# Shaping a minibinder for a MaoC-like protein

How can a small protein grip a surface that mixes greasy side chains with polar and charged ones? The site on this bacterial MaoC-like domain-containing protein offers tryptophans and aliphatic residues alongside histidine, asparagine and charged groups. A partner must cover the nonpolar parts without stranding polar atoms away from water.

Target sequence: MKQTDQRPGWRDYPQKYWQQVEDGEQLPGLELPIDYKRIVLNAASTWDWFPGHHNPEYARAQGQENIYASTILFHGVVDRLVTDWAGPRAFIVRRGIRMQQSVYPGDTLSAQGQVTRRYRDDAGSALADIEIELRTERGVCVPATVTARLPEQGDVE

Starting 68-residue minibinder: MKLTREQIMEVFEALYVIAEKGLYGTDDPVLKRALDKVNEASPQGKMLEFELTQEEFDILMETIEKYN

Computed backbone of the complex, before any changes:
Amino acid sequence: MKQTDQRPGWRDYPQKYWQQVEDGEQLPGLELPIDYKRIVLNAASTWDWFPGHHNPEYARAQGQENIYASTILFHGVVDRLVTDWAGPRAFIVRRGIRMQQSVYPGDTLSAQGQVTRRYRDDAGSALADIEIELRTERGVCVPATVTARLPEQGDVE
Amino acid sequence: MKLTREQIMEVFEALYVIAEKGLYGTDDPVLKRALDKVNEASPQGKMLEFELTQEEFDILMETIEKYN
């Protein structure tokens, strides 16, 4: 049977299966340049009008160097890091972040993650725990954790 | 004038340009009033109702075009 013409799409995106995950596995990192547009419009898109995210004079009066990124930006970066590695069928069950340092225009935000364990919970879900660090030139700004549920594939030998 | 949701997002587009180009120190009285109104509208991150005059809205939109 000849293969039918298939267009590229999400089904062609690489998928990580739970059996393929190893403790200590490093996720592919990502880097995101942070500029004024990203900080301001990211906050605005979630209806966050706090002036520290768009008014440099206000931010500096509060003791910040400049306008600075809102928390929602970091949640998005963490999710992207994990889903880029895990593929479209993965599901983020839990996510936690801590804010240690502000991120400003001109920073490059890098994200790195490592699987700390692969396991099943009491309900039988196929999970991986991931430790994540978002960094700038000043060091770790947002340590984070994720638990992801991954699809399983049958063993064939 | 009361702003639509789309116009409010356009205001934020102007705000990032203004911040990037250092225009908060402007001596243009219309632009200064517009910026002051926006700054005062959201003390806790939740948008309070605010209005701009048409002149104030227009100068924000012109800022986008000028520095685009």

Nothing here is measured experimentally; all structures and binding effects are computational predictions. Each step alters the current lead, initially the starting design, and is compared with it. Substitutions are always in the binder and carry forward only when a variant becomes the lead.

## Step 1: L15A and Y16F

In the binder's first helix, L15 rests against target H54, and Y16 against target Y36, K37, V40 and L41. Could trimming both side chains boost affinity?

Prediction: No, binding likely falls sharply. No reliable bound arrangement emerges, so contacts cannot tell us whether the lost leucine bulk or tyrosine hydroxyl matters more.

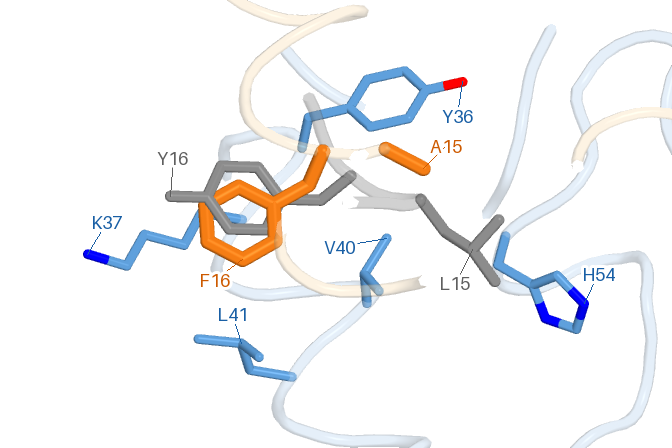
Y16F and L15A near Y36, K37, V40, L41 and H54, with old side chains gray, new ones orange and target residues blue. Each close-up shows one of several predicted models, with close polar atoms joined by dashes; a bond that most other predictions lack is treated as absent in the text.

## Step 2: V17I and M47P

V17, in the first helix, has no steady partner, while loop residue M47 touches target W47 and W49. Are these substitutions bad news for binding?

Prediction: No, good news: binding rises, and this becomes the current lead. Neither new residue holds a steady target contact, so the gain may be indirect, perhaps through internal packing or a stiffer loop.

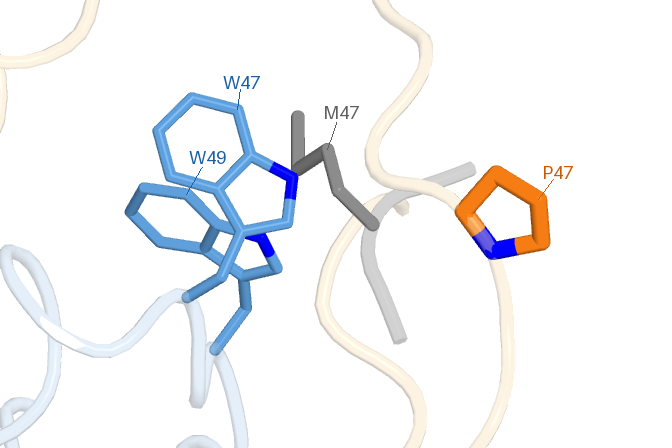
M47P beside target W47 and W49.

## Step 3: P47M and Q54R

Neither loop residue P47 nor Q54, in the third helix, steadily touches the target. Should these substitutions be avoided?

Prediction: Not necessarily; they are neutral, and the lead stays. M47 regains target W47, while R54 finds no partner. Proline therefore seems dispensable, hinting that V17I contributed to the previous gain.

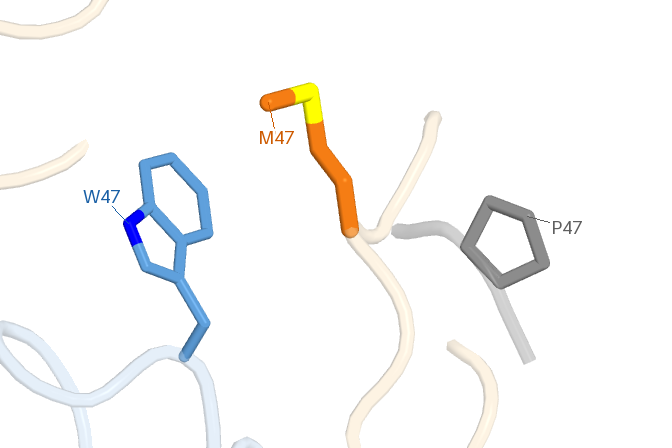
P47M beside target W47.

## Step 4: Y16P, S42L and Q44I

Y16 covers the target's Y36–L41 patch. In the second helix, S42 hydrogen-bonds to target W49's backbone and touches P51, while Q44 grazes target F50. Is this trio likely to harm binding?

Prediction: Yes, likely very harmful. P16 keeps its neighbors and L42 touches W49 and H54, but the hydrogen bond disappears, and binder R5, I8 and M9 lose contacts. Proline may distort the helix, and leucine cannot replace serine's hydroxyl.

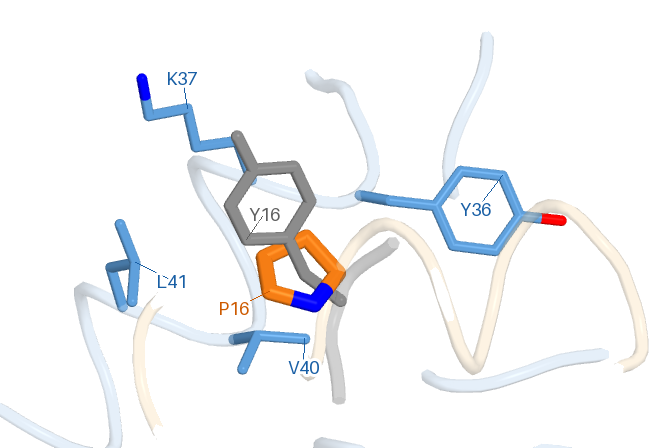
Y16P against target Y36, K37, V40 and L41.

## Step 5: F12V, E20A and N39D

First-helix residues F12 and E20 touch the target, F12 at V40, A44, W49 and H54, and E20 at Y36. Second-helix N39 hydrogen-bonds to target N55. Could these substitutions boost affinity?

Prediction: No, binding likely stays level. V12 reaches only L41 and A44, A20 keeps Y36, and D39 hydrogen-bonds to both H54 and N55. New polar contacts may offset packing lost at binder R5, I8 and M9.

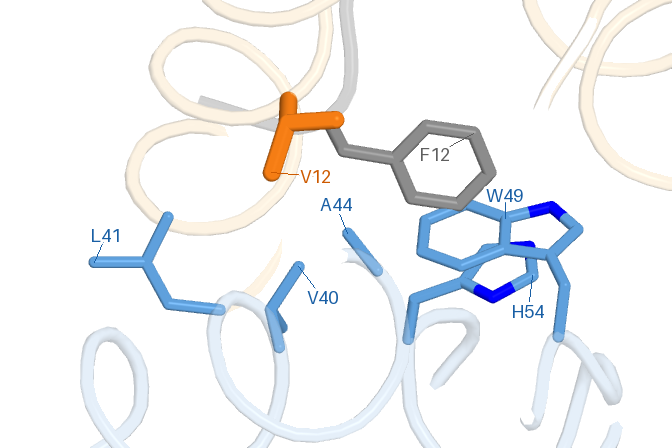
F12V among target V40, L41, A44, W49 and H54.

## Step 6: F12M and Y16E

Binder F12 and Y16, a helical turn apart, share target V40 and cover the surface around it. Is replacing both rings bad news?

Prediction: Yes, binding suffers. M12 keeps phenylalanine's partners, but E16 loses L41, and binder S42 loses its hydrogen bond. A carboxylate probably suits this largely nonpolar patch poorly, even with target K37 nearby.

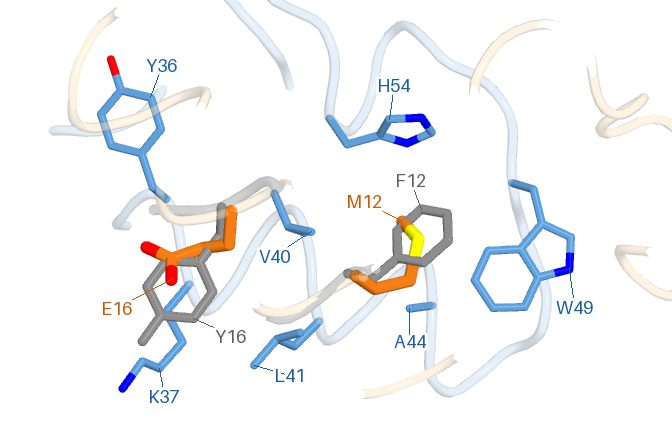
F12M and Y16E facing target residues including Y36, V40, L41 and W49.

## Step 7: Y16D and G25H

Y16 spans target Y36, K37, V40 and L41, while loop residue G25 brushes target E57. Should this pair be avoided?

Prediction: Yes, binding drops. D16 hydrogen-bonds to K37's backbone and H25 to E57, but position 16 loses Y36 and L41, and binder S42 loses its hydrogen bond. The new bonds apparently cannot repay those losses.

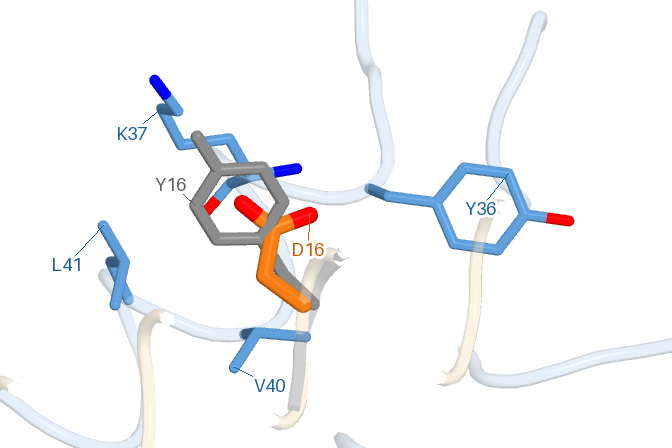
Y16D near target Y36, K37, V40 and L41.

## Step 8: M9L and L15F

Along the first helix, M9 lies against target A44 and S45, and L15 against target H54. Are these hydrophobic substitutions likely to be harmful?

Prediction: Yes, likely severely so. L9 loses steady contact, F15 switches to W49, and binder R5, I8 and F12 each give up a partner. Altered side-chain shapes may unseat the helix despite their similar chemistry.

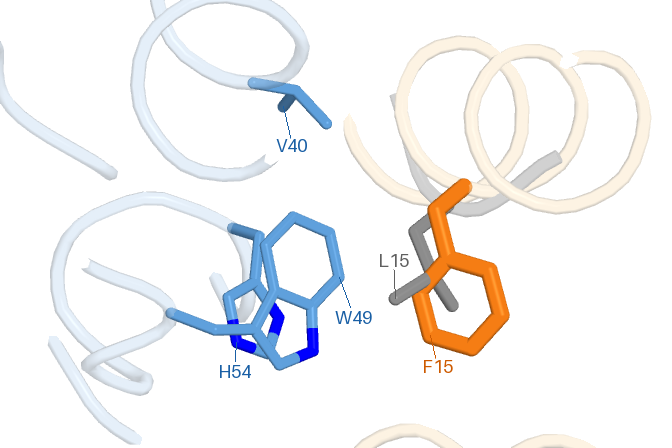
L15F near target V40, W49 and H54.

## Step 9: Y16F, A19D and N39V

Y16 covers the target's Y36–L41 patch, first-helix A19 nestles against target Y36 and P56, and N39 hydrogen-bonds to target N55. Could this combination strengthen binding?

Prediction: No, it likely weakens binding greatly. The model settles on no trustworthy placement. Burying aspartate could be costly, as could removing either polar group, but the effects cannot be separated.

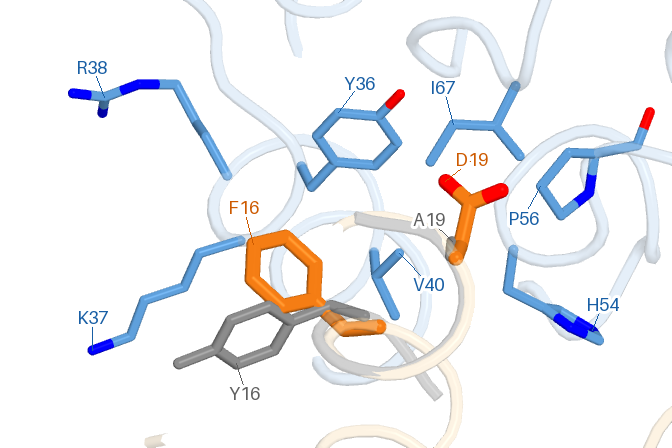
Y16F and A19D, laid onto the earlier design's pose, near target Y36, K37, V40, H54 and P56.

## Step 10: L15Y and E20Q

L15 contacts target H54, and E20 contacts target Y36. Do these substitutions spell trouble for binding?

Prediction: Yes, binding suffers badly. Y15 touches W49 and hydrogen-bonds to H54, and Q20 keeps Y36, but the binder shifts, costing R5, I8 and M9 contacts. Together with step 8, this suggests that position 15 accommodates rings poorly.

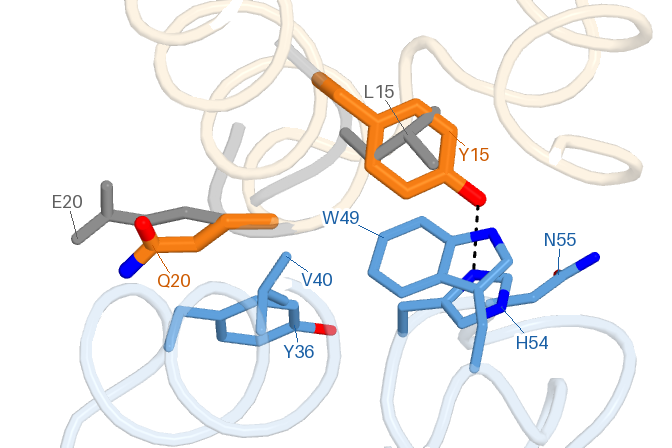
L15Y and E20Q near target Y36, W49 and H54.

## Step 11: I8V and A19L

In the first helix, I8 touches target W49, and A19 touches target Y36 and P56. Should shrinking one and enlarging the other be avoided?

Prediction: Not necessarily; the result is neutral. Both keep their partners, although binder Y24 and N39 lose hold of target N55. Modest aliphatic changes seem tolerable here.

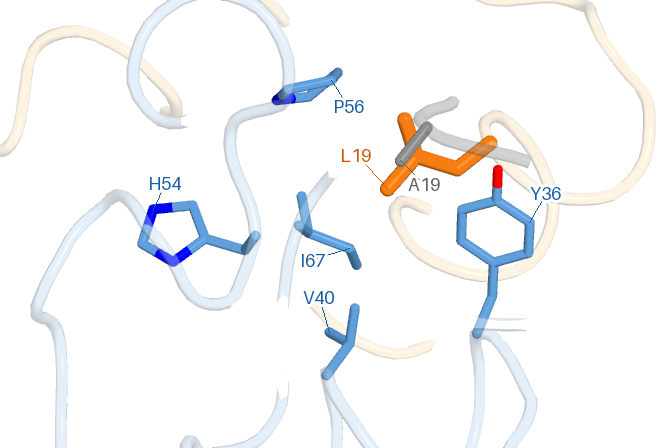
A19L near target Y36, H54 and P56.

## Step 12: F12L and E20D

F12 sits among target V40, A44, W49 and H54, with E20 at target Y36. Are these smaller replacements likely to be harmful?

Prediction: No, likely neutral. L12 touches L41, A44 and W49, and D20 keeps Y36. Binder R5, I8 and M9 lose contacts, but binder V38 and N39 gain hydrogen bonds that may compensate. Position 12 apparently need not be aromatic.

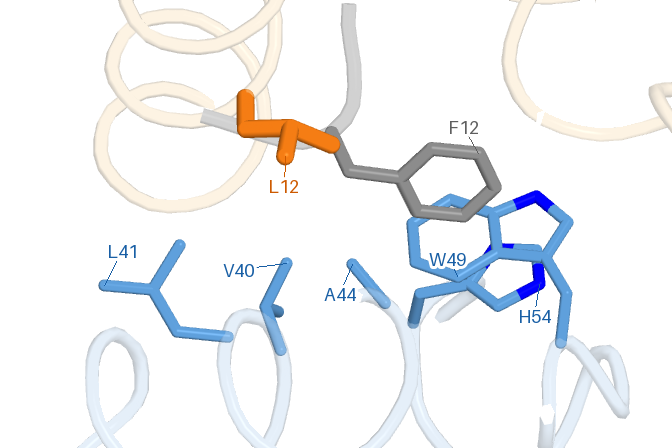
F12L among target V40, L41, A44, W49 and H54.

## Step 13: A19F and S42N

A19 fits against target Y36 and P56, and S42 hydrogen-bonds to target W49's backbone. Could larger side chains boost affinity?

Prediction: No, binding likely declines steeply. No dependable complex emerges. Phenylalanine may overfill a space that accepts leucine, or asparagine may fit poorly in serine's place.

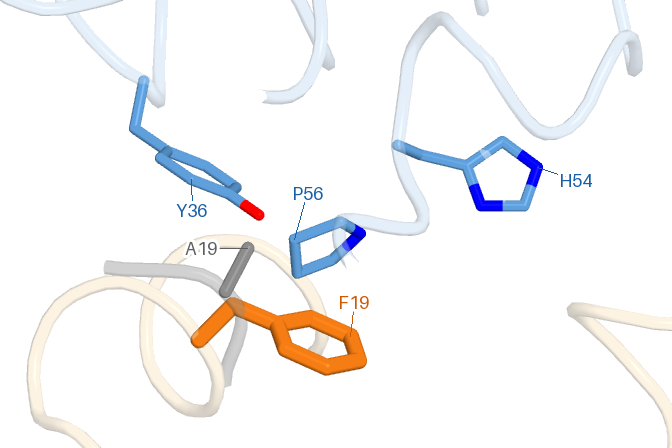
A19F near target Y36, H54 and P56.

## Step 14: P43A, Q44S and Q54R

In the second helix, P43 has no steady partner and Q44 skims target F50; third-helix Q54 also lacks steady contact. Is changing all three bad news?

Prediction: No, binding rises, and all three join the current lead. A43 grazes P51, while S44 and R54 have no steady partners. Binder S42's hydrogen bond moves from W49's backbone to H54, so removing proline may let this helix settle differently, though no variant isolates that effect.

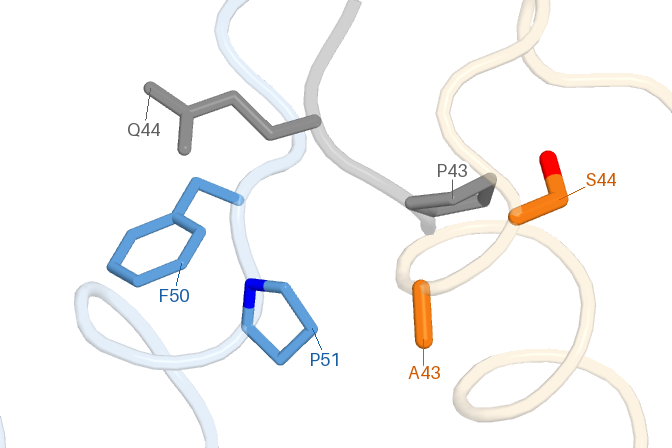
P43A and Q44S near target F50 and P51.

## Step 15: Y24E and P47M

Loop residue Y24 hydrogen-bonds to target H54's backbone and lies against N55, P56 and E57. P47 has no steady partner. Should these substitutions be avoided?

Prediction: No, they boost binding and give a new lead. E24 keeps P56 and E57 and forms a salt bridge with target R60, while M47 touches W49. These gains may outweigh the lost hydrogen bond and repulsion from E57.

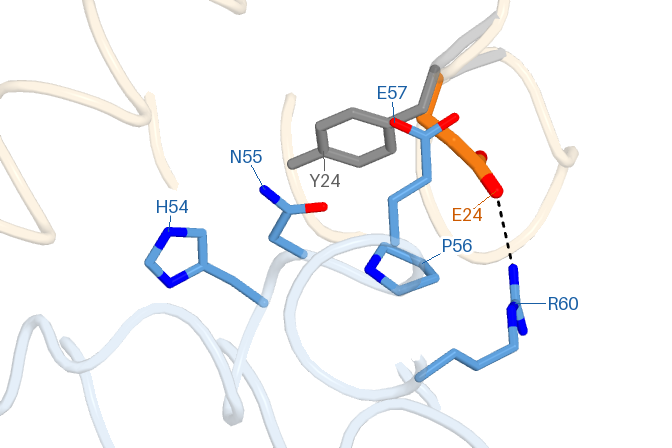
Y24E near target H54, N55, P56, E57 and R60.

## Step 16: E13D and M47I

First-helix E13 only brushes target L41, and M47 rests on target W49. Is this pair likely to be harmful?

Prediction: Yes, likely harmful. Both keep their contacts, yet binder I8 loses target W47 and binder L48 loses target W49. Branched isoleucine may disturb packing around the tryptophans, or aspartate may weaken the helix.

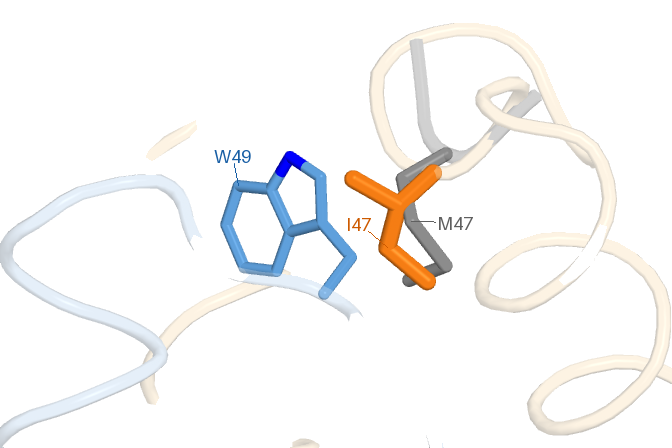
M47I beside target W49.

## Step 17: Y16E, E24K and A43M

Y16 covers the target's Y36–L41 patch, E24 pairs with target R60, and A43 grazes target P51. Could these substitutions boost affinity?

Prediction: No, they likely reduce it sharply. E16 again loses L41, and K24 forfeits the salt bridge, barely reaching E57. M43 finds target Y58, which apparently cannot make up for these losses and thinner packing around the tryptophans.

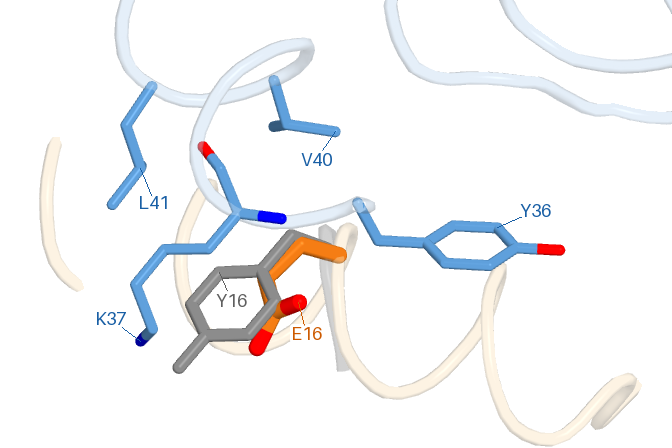
Y16E against target Y36, K37, V40 and L41.

## Step 18: I8T, Y16F and L48F

I8 touches target W47, Y16 occupies its usual patch, and loop residue L48 touches target W47 and W49. Is this trio bad news?

Prediction: Yes, binding suffers greatly, with no credible docked arrangement. Every variant containing Y16F shares this result, suggesting that the hydroxyl matters, although other substitutions always accompany it.

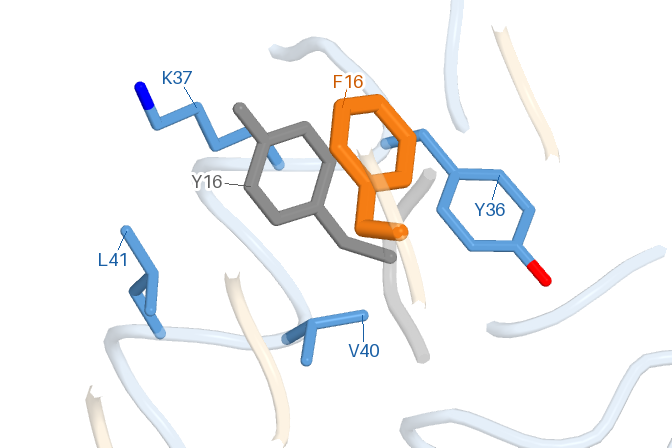
Y16F near target Y36, K37, V40 and L41.

## Step 19: E24Y, A43M and L48D

E24 pairs with target R60, A43 skims target P51, and L48 lies against both target tryptophans. Should these substitutions be avoided?

Prediction: Yes, binding drops. Y24 recovers its hydrogen bond to H54's backbone and M43 touches P51 and Y58, but the salt bridge goes and D48 loses both tryptophans. Aspartate is probably a poor partner for those rings.

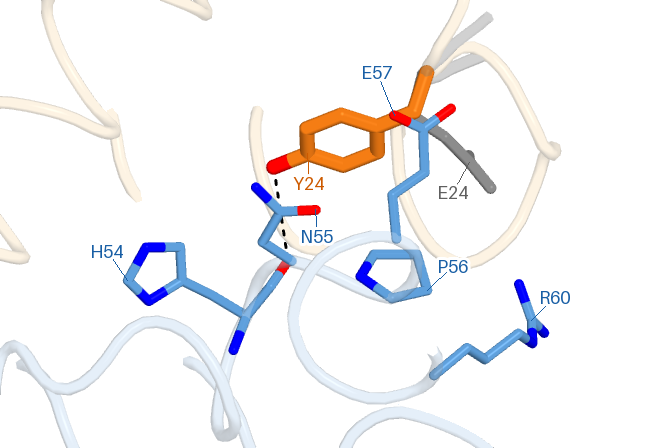
E24Y near target H54, N55, P56, E57 and R60.

## What this target wants from a binder

The best design comes from step 15. It carries V17I, Y24E, P43A, Q44S and Q54R, with M47 restored, and is predicted to bind far better than the start, through a confidently modelled interface.

Final sequence: MKLTREQIMEVFEALYIIAEKGLEGTDDPVLKRALDKVNEASASGKMLEFELTREEFDILMETIEKYN

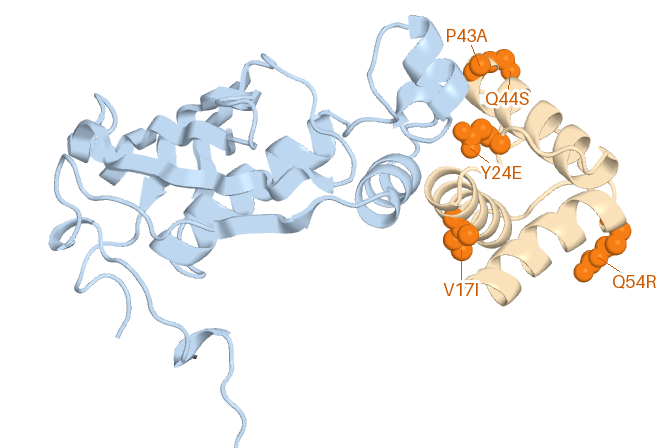
The final complex, with the target pale blue, the binder pale orange and side chains that differ from the start as orange spheres.

The predictions favor a first helix with tyrosine at 16 over target Y36, K37, V40 and L41, leucine at 15 against target H54, and methionine at 9 against target A44 and S45. Position 12 accepts several nonpolar side chains, 19 accepts alanine or leucine, and 20 appears permissive.

Around target W47 and W49, they favor hydrophobic packing from binder I8, M47 and L48, with R5 alongside. Polar contacts complete the interface: binder E24 with target R60, N39 with target N55, and S42 with target H54.

They disfavor variants that replace Y16, put rings at 15, place aspartate or phenylalanine at 19 or 48, enlarge S42, or reverse the charge at 24. Because substitutions always come in groups, these preferences remain inferences, best supported where the same pattern recurs.